The target is the flagellar FliJ protein: MTSVKLLTRWLQMQQLRYDKALSQAMQARNEFQKQQQQLDYLQQVQSDYNCAEGTTMKSVNLAGRKNFQQLVQDMSDKQNVQVKQVEEKWKNLTEKLIAEKKKLKSLEKLLDRQVKKEQRKTNQAEAKALDEWQANRHTEKTD

The starting binder is a nanobody, numbered sequentially along its chain: QVQLQESGGGLVQAGGSLRLSCAASGNIFSDDSMGWYRQAPGKEREFVAAITRYGVPIYADSVKGRFTISRDNAKNTVYLQMNSLKPEDTAVYYCASKYRGYWGQGTQVTVSS

Co-folded model of the target and the binder:
């Protein structure tokens, strides 16, 4: 098999790996954005509750207030852990995407070098054939 | 600033042909591989074809034998000749500079049955 044909086959396989990595990284980014939005919402609920607290409060409701504050804080803490996990997954998939892109580019460079090498051989062969044709033509005419 | 502009989309009957063009900035075009992607409604963007700076094409299996990608470096343009079009080819087609990461706005291709 020619080197160009083999390298082209490898390039097609690496293109598929790159496209899969791209899709996975984009899906992970979208999931991170979604989880971050949920965390922002929980933090807004905490802020709104703390503001409402400054209006009216009976002493008998103090234990209930502490329980609600702790519940919302626990929900925010769990969501923050989830956001960090999804962010780490996105970061890792982005690193994989960068690596697959680098492999694709390196393989393209190798293929392009081989194509350029074969083109130079073809050009040299055509120039030689033209010179030989012209020499034969002059020889025929002297006959 | 780099711009990629697709053209040549439209409505065509099944079995028909279209030729898409993508004009690119001169200095970025000659240093990169160019590609075509497509996205149908409700589906993920998928690879269609790419061509290296020295003219070596690669194709997705779904279009191989029907589509031909080519480039004209003097005109900073990449082409996608689409023959034997099927309703499944209906999508917005995007031109991209593969490693520089630029994308065009897309051109609609609609293949009626």
């Amino acid at each position: 098999m020619t080197s160009v044909k083999l390298l082209t086959r490898w390039l097609q396989m690496q293109q598929l790996r790159y496209d899969k990595a791209l899709s996975q990284a984009m899906q992970a980014r979208n999931e991170f954005q979604k989880q971050q939005q949920q965390l922002d919402y929980l933090q807004q609920v905490q802020s709104d509750y703390n503001c409402a607290e400054g209006t009216t409060m009976k002493s008998v409701n103090l234990a209930g207030r502490k329980n609600f504050q702790q519940l919302v804080q626990d929900m925010s803490d769990k969501q923050n852990v989830q956001v960090k996990q999804v962010e780490e997954k996105w970061k890792n998939l982005t690193e994989k995407l960068i690596a697959e892109k680098k492999k694709l580019k390196s393989l393209e460079k190798l293929l392009d070098r081989q194509v350029k090498k074969e083109q130079r051989k073809t050009n040299q062969a055509e120039a030689k054939a033209l010179d030989e044709w012209q020499a034969n033509r002059h020889t025929e005419k002297t006959d | 600033q780099v711009q990629l502009q697709e053209s040549g989309g439209g409505l065509v009957q099944a079995g028909g042909s279209l030729r898409l063009s993508c004009a690119a900035s001169g200095n970025i075009f000659s240093d990169d591989s160019m590609g075509w992607y497509r996205q149908a409604p409700g589906k993920e963007r998928e690879f269609v074809a790419a061509i290296t700076r020295y003219g070596v094409p690669i194709y997705a299996d779904s279009v191989k034998g029907r589509f031909t990608i080519s480039r004209d470096n003097a005109k900073n343009t990449v082409y996608l000749q689409m023959n034997s079009l099927k309703p499944e080819d209906t999508a917005v087609y995007y031109c991209a500079s593969k490693y520089r990461g630029y994308w065009g706005q897309g051109t609609q291709v609609t293949v009626s049955s």

All structures here are computer models, and every effect on binding is predicted from them rather than measured.

What happens when T52V and I58V put valine at two positions in the binder's CDR2 loop? The modelled interaction gets much weaker. In the parent, the design being edited, T52 hydrogen-bonds to target D112, and I58 rests on target L11, Q12 and Q15. The variant has no reliable pose. Either the lost hydroxyl or the shortened side chain could be responsible.

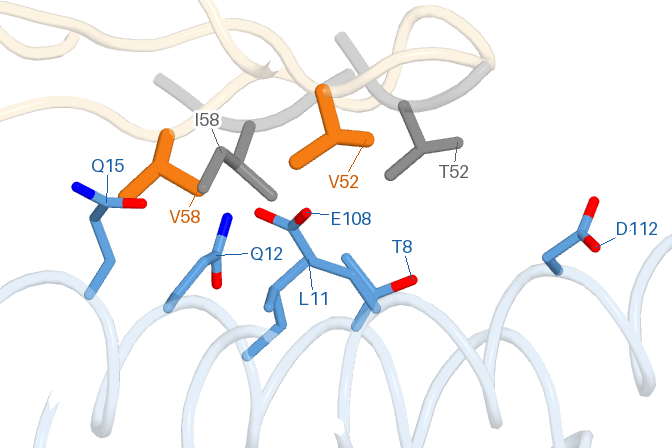
T52V and I58V near target L11, Q15 and D112, with old side chains in gray, new ones in orange and target residues in blue. Only one of the repeated predictions is pictured each time, with dashes for its possible hydrogen bonds; the text counts only contacts that most of the models share.

How does the binder fare with T52N and R53Y? The predicted effect is strongly negative. The edits replace the threonine that bonds to target D112 and the arginine that forms a salt bridge with it. No trustworthy complex emerges, so their separate effects are unknown.

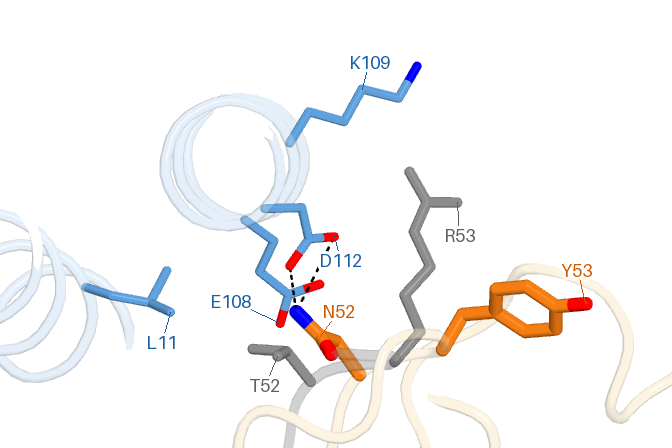
T52N and R53Y beside target E108, K109 and D112.

What does V56N do on its own? It is computed to be favorable. The valine lay against target L111, whereas asparagine hydrogen-bonds to target D112 and touches V115. An amide suits an acidic neighbor, and its bond may outweigh the loss of binder R53's salt bridge and of binder I58's contact with target Q12. This variant becomes the parent.

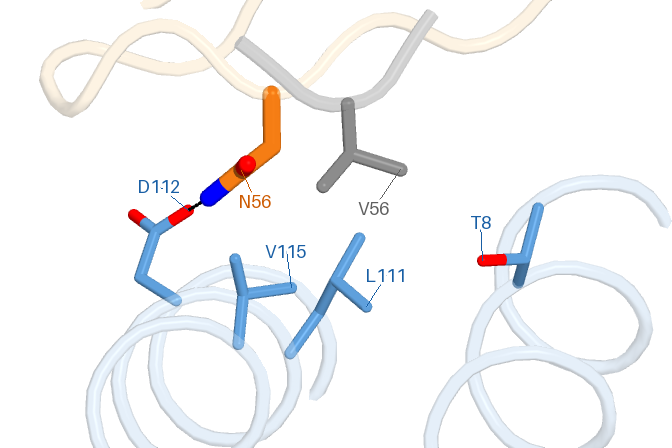
V56N among target L111, D112 and V115.

Does a larger ring in CDR3, Y99W, make a difference? The modelled interaction stays about the same. Tryptophan covers target K101, L104, K105 and E108 as tyrosine did, but without its hydrogen bonds, suggesting that packing does much of the work here. The parent keeps Y99.

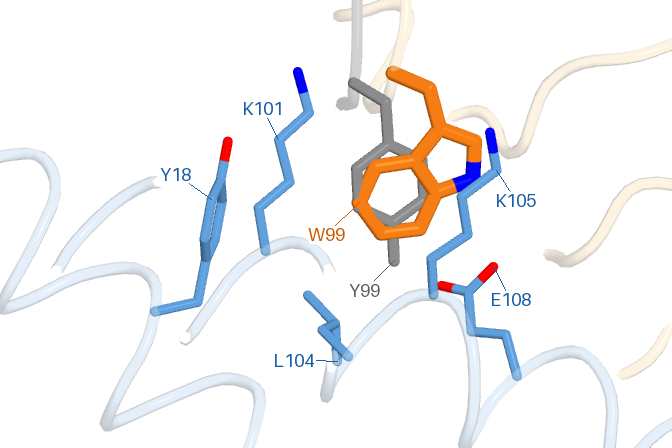
Y99W against target K101, L104, K105 and E108.

What about the pair K98R and Y99F? The predicted effect is roughly neutral, and neither edit is kept. Arginine preserves the lysine's hydrogen bond to target Q15 and salt bridge with E108, though not its contact with L104. Phenylalanine gives up the hydroxyl's bonds but covers the same target patch.

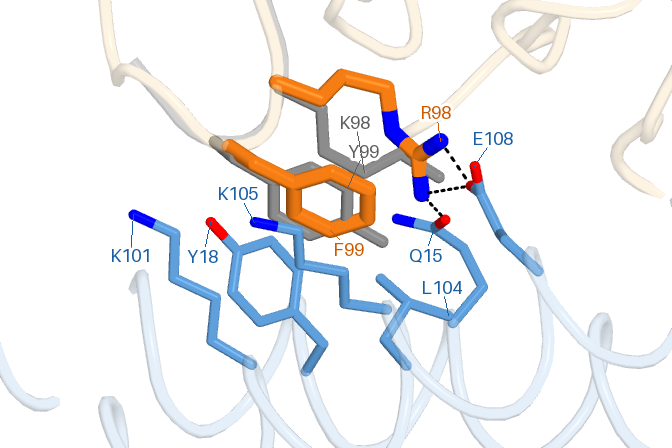
K98R and Y99F near target Q15, K101 and E108.

And if K98R comes with N56R? This round is computed to be highly unfavorable, and the binder cannot be placed with confidence. Since R98 was tolerated in the previous round, suspicion falls on R56, which may be too long for the spot where asparagine meets target D112 and V115.

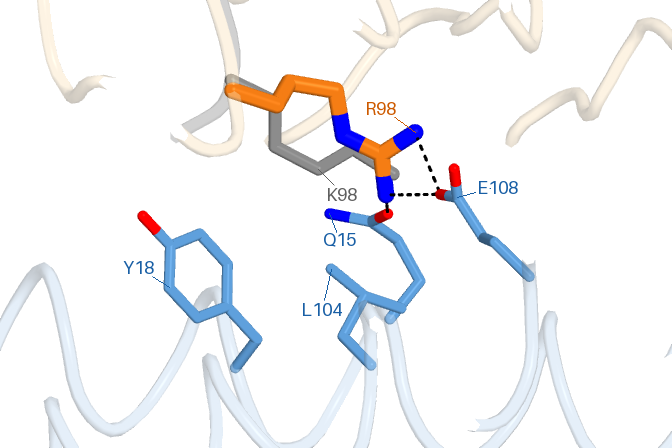
K98R beside target Q15, L104 and E108.

How do the flexible side chains of N56K and Y99M perform? The modelled interaction becomes far weaker. The binder gives up both the amide that bonds to target D112 and the ring lying along target K101 to E108. With no dependable pose, neither loss can be singled out.

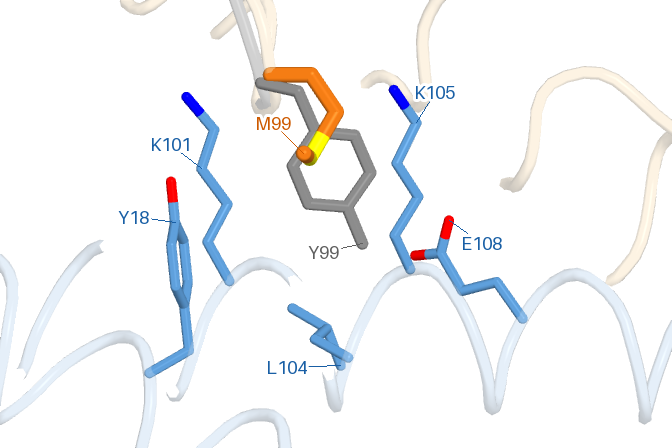
Y99M, laid onto the parent's pose, near target K101, L104, K105 and E108.

What follows from adding rings to CDR2 with A50H and T52Y? The predicted effect is large and negative. Binder A50 had no steady target contact, while T52 sat against target E108 and bonded to D112. Crowding or the loss of that bond is plausible, but the new geometry is too uncertain to tell.

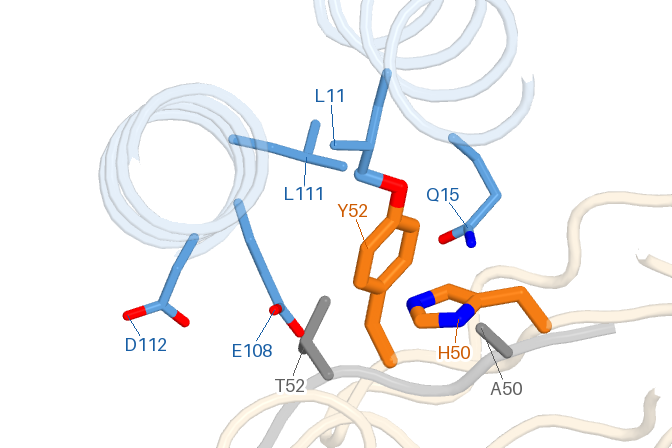
A50H and T52Y near target Q15, E108 and D112.

What if N56V restores the original valine while K98G removes a side chain? The pair is computed to be very unfavorable and yields no convincing complex. It undoes the earlier gain at binder position 56 and deletes the lysine that reaches target Q15 and E108, so both edits probably contribute.

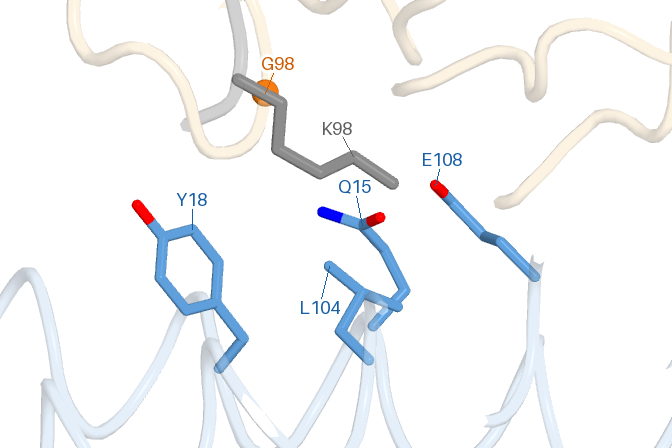
K98G beside target Q15, L104 and E108.

How does the binder respond to S33D in CDR1? Its modelled interaction weakens sharply. The serine hydrogen-bonds to target E108, and aspartate would put a negative charge beside that glutamate. Repulsion may contribute in this setting, although there is no reliable pose to show it.

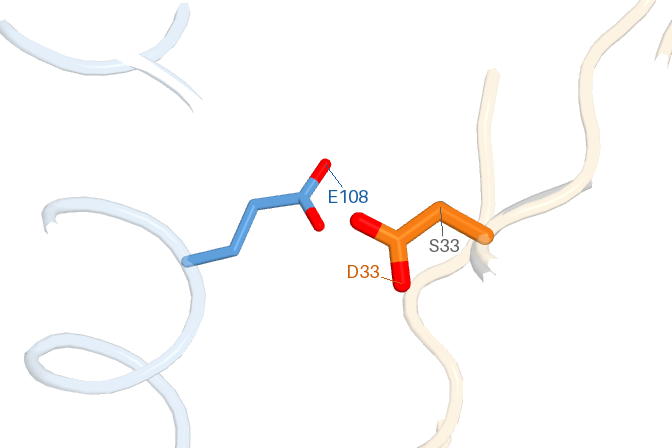
S33D, laid onto the parent's pose, beside target E108.

What happens when S33D is joined by A50W? The predicted effect is about neutral, and the parent stays. Binder D33 sits near the like charge of target E108, but binder R53 now forms a salt bridge with that glutamate, and Y54 leans on target E108 and K109. Some contacts with target Q15 and D112 are lost. W50 seems to offset the aspartate indirectly, since it makes no steady target contact itself.

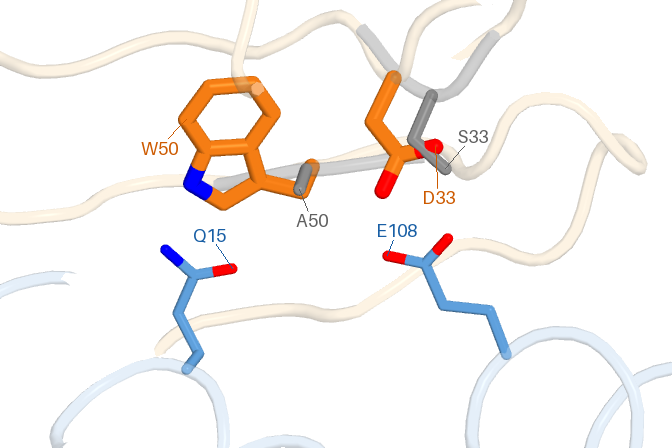
S33D and A50W near target Q15 and E108.

What does an acid in CDR3, Y99D, bring? It is computed to be unfavorable. Aspartate gains a salt bridge with target K105 but loses the ring's packing against L104, K105 and E108, while binder T52 lets go of target D112. A charge pair apparently cannot replace the broad aromatic surface.

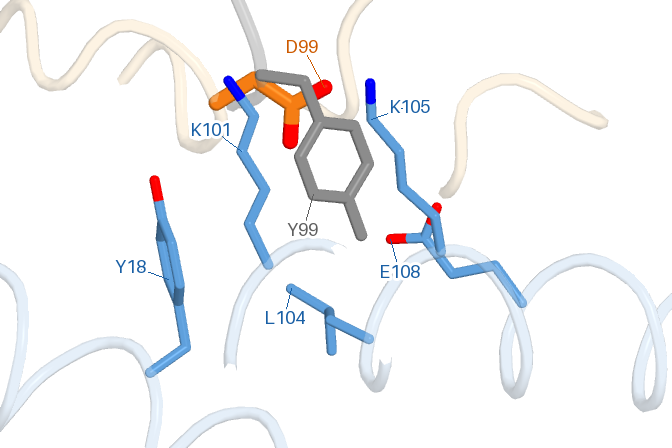
Y99D among target Y18, K101, K105 and E108.

How do I58F and Y99W work together? The modelled interaction gets stronger, and both edits enter the parent. Phenylalanine keeps the isoleucine's contacts with target L11 and Q15 and also reaches E108. Tryptophan covers the tyrosine's patch and this time hydrogen-bonds to target E108. Because Y99W alone was neutral, the gain likely comes from F58 or from the combination.

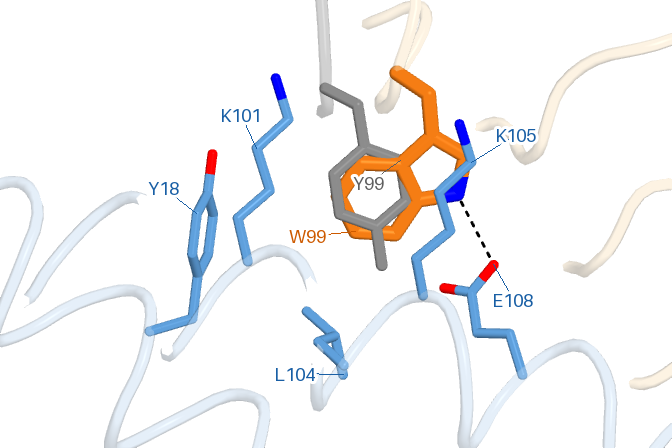
Y99W beside target K101, L104, K105 and E108.

What of the longer acid at binder position 33, S33E? The predicted effect is strongly negative. Glutamate bonds to target Q15, but trades the serine's bond to target E108 for a close like charge, a probable penalty. Binder R53 again pairs with that target glutamate, while binder E44 loses its bonds to target S23 and Q27, and F47 leaves target Q15.

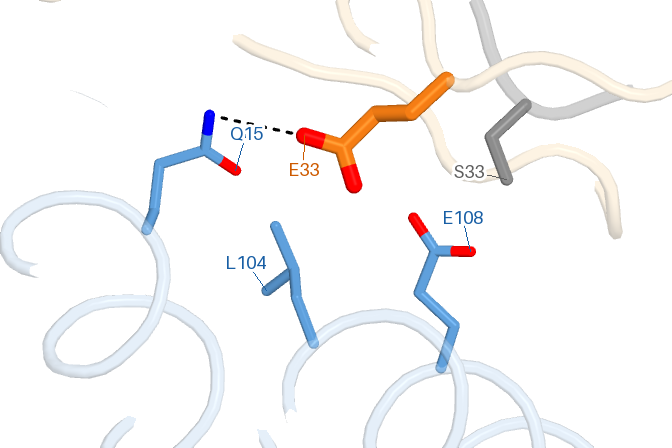
S33E near target Q15, L104 and E108.

Where do N56L and P57N lead? They are computed to be highly unfavorable, with no well-defined pose. Leucine cannot supply the asparagine's hydrogen bond to target D112. The proline only grazed target T8, but its rigidity may have shaped the loop, so either edit could be at fault.

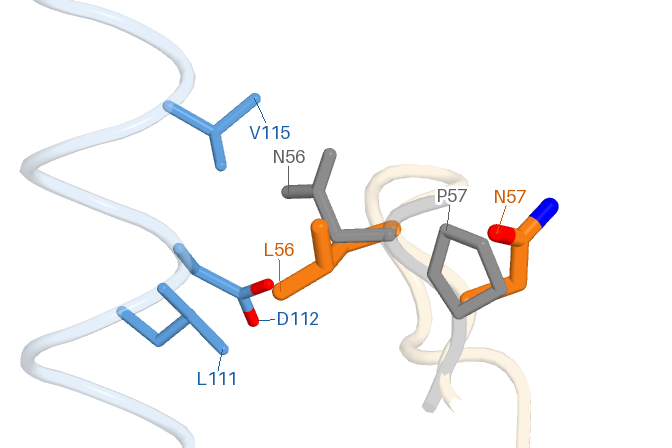
N56L and P57N near target L111, D112 and V115.

What comes of shrinking two CDR2 residues with R53D and Y54G? The predicted effect is positive, and both are carried forward. Where tyrosine rested on target D112, glycine bonds to it through the backbone. Binder D53, like the parent's arginine, scarcely meets that residue. Elsewhere, binder Y37 gains a bond to target D19, and W99 exchanges its bond to target E108 for a backbone bond to K101. Glycine may let the loop approach more closely, though neither edit is tested alone.

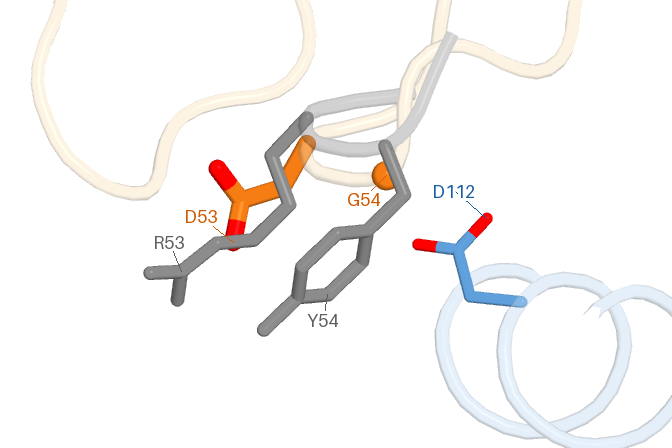
R53D and Y54G beside target D112.

Does Y59T change anything? The modelled interaction is essentially unchanged, so the parent retains Y59. Both residues bond to target Q12 through their backbone, which probably explains why the swap matters little.

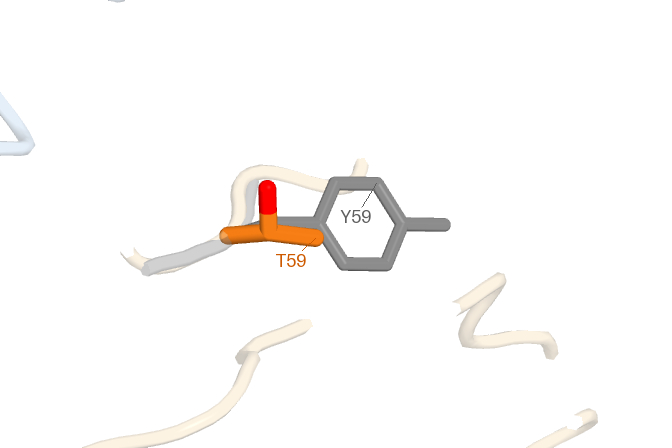
Y59T, with no target residue close enough to be drawn.

What is the effect of a neutral amide in CDR3, K98N? The modelled interaction gets much weaker. Shorter and uncharged, asparagine loses the lysine's hydrogen bond to target Q15 and salt bridge with E108, and only skims the surface. Binder F58 and W99 also lose some packing. Reach and positive charge both appear to matter here.

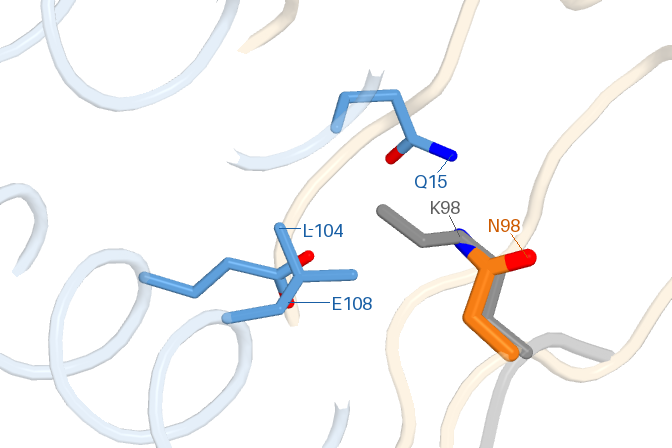
K98N near target Q15, L104 and E108.

The best design carries R53D, Y54G, V56N, I58F and Y99W, and its predicted interaction is far stronger than that of the starting binder: QVQLQESGGGLVQAGGSLRLSCAASGNIFSDDSMGWYRQAPGKEREFVAAITDGGNPFYADSVKGRFTISRDNAKNTVYLQMNSLKPEDTAVYYCASKWRGYWGQGTQVTVSS

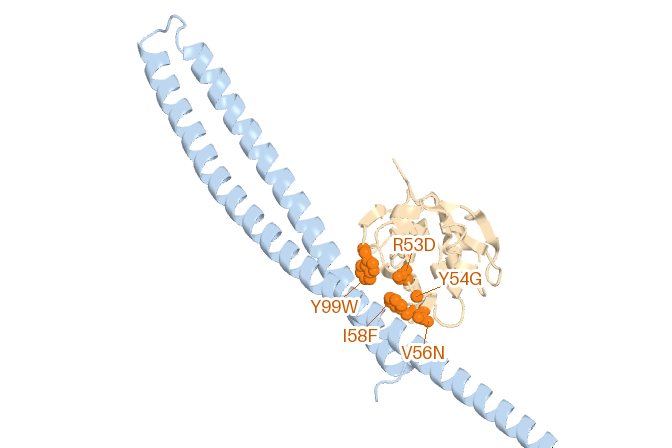
The final complex, with the target in pale blue, the binder in pale orange and side chains that differ from the start as orange spheres.

The predictions favor a binder organized around the target's helical residues Q15, E108 and D112. Binder position 98 is best served by a long, positive side chain that reaches target Q15 and E108, and position 33 by a small, neutral hydrogen-bond donor. Target D112 is met by compact donors on the binder: T52, N56 and the backbone of G54.

Around these bonds, the models prefer aromatic packing, with a ring at binder position 99 across target K101, L104, K105 and E108, and F58, tested only alongside W99, against target L11, Q15 and E108. The binder's unedited framework residues Y37 and F47 also meet target Q15. The predictions generally discourage acids at binder positions 33 and 99, and short, uncharged residues at 98. They also count against replacing T52 or putting arginine, lysine or leucine at 56, although those edits were tried only in pairs.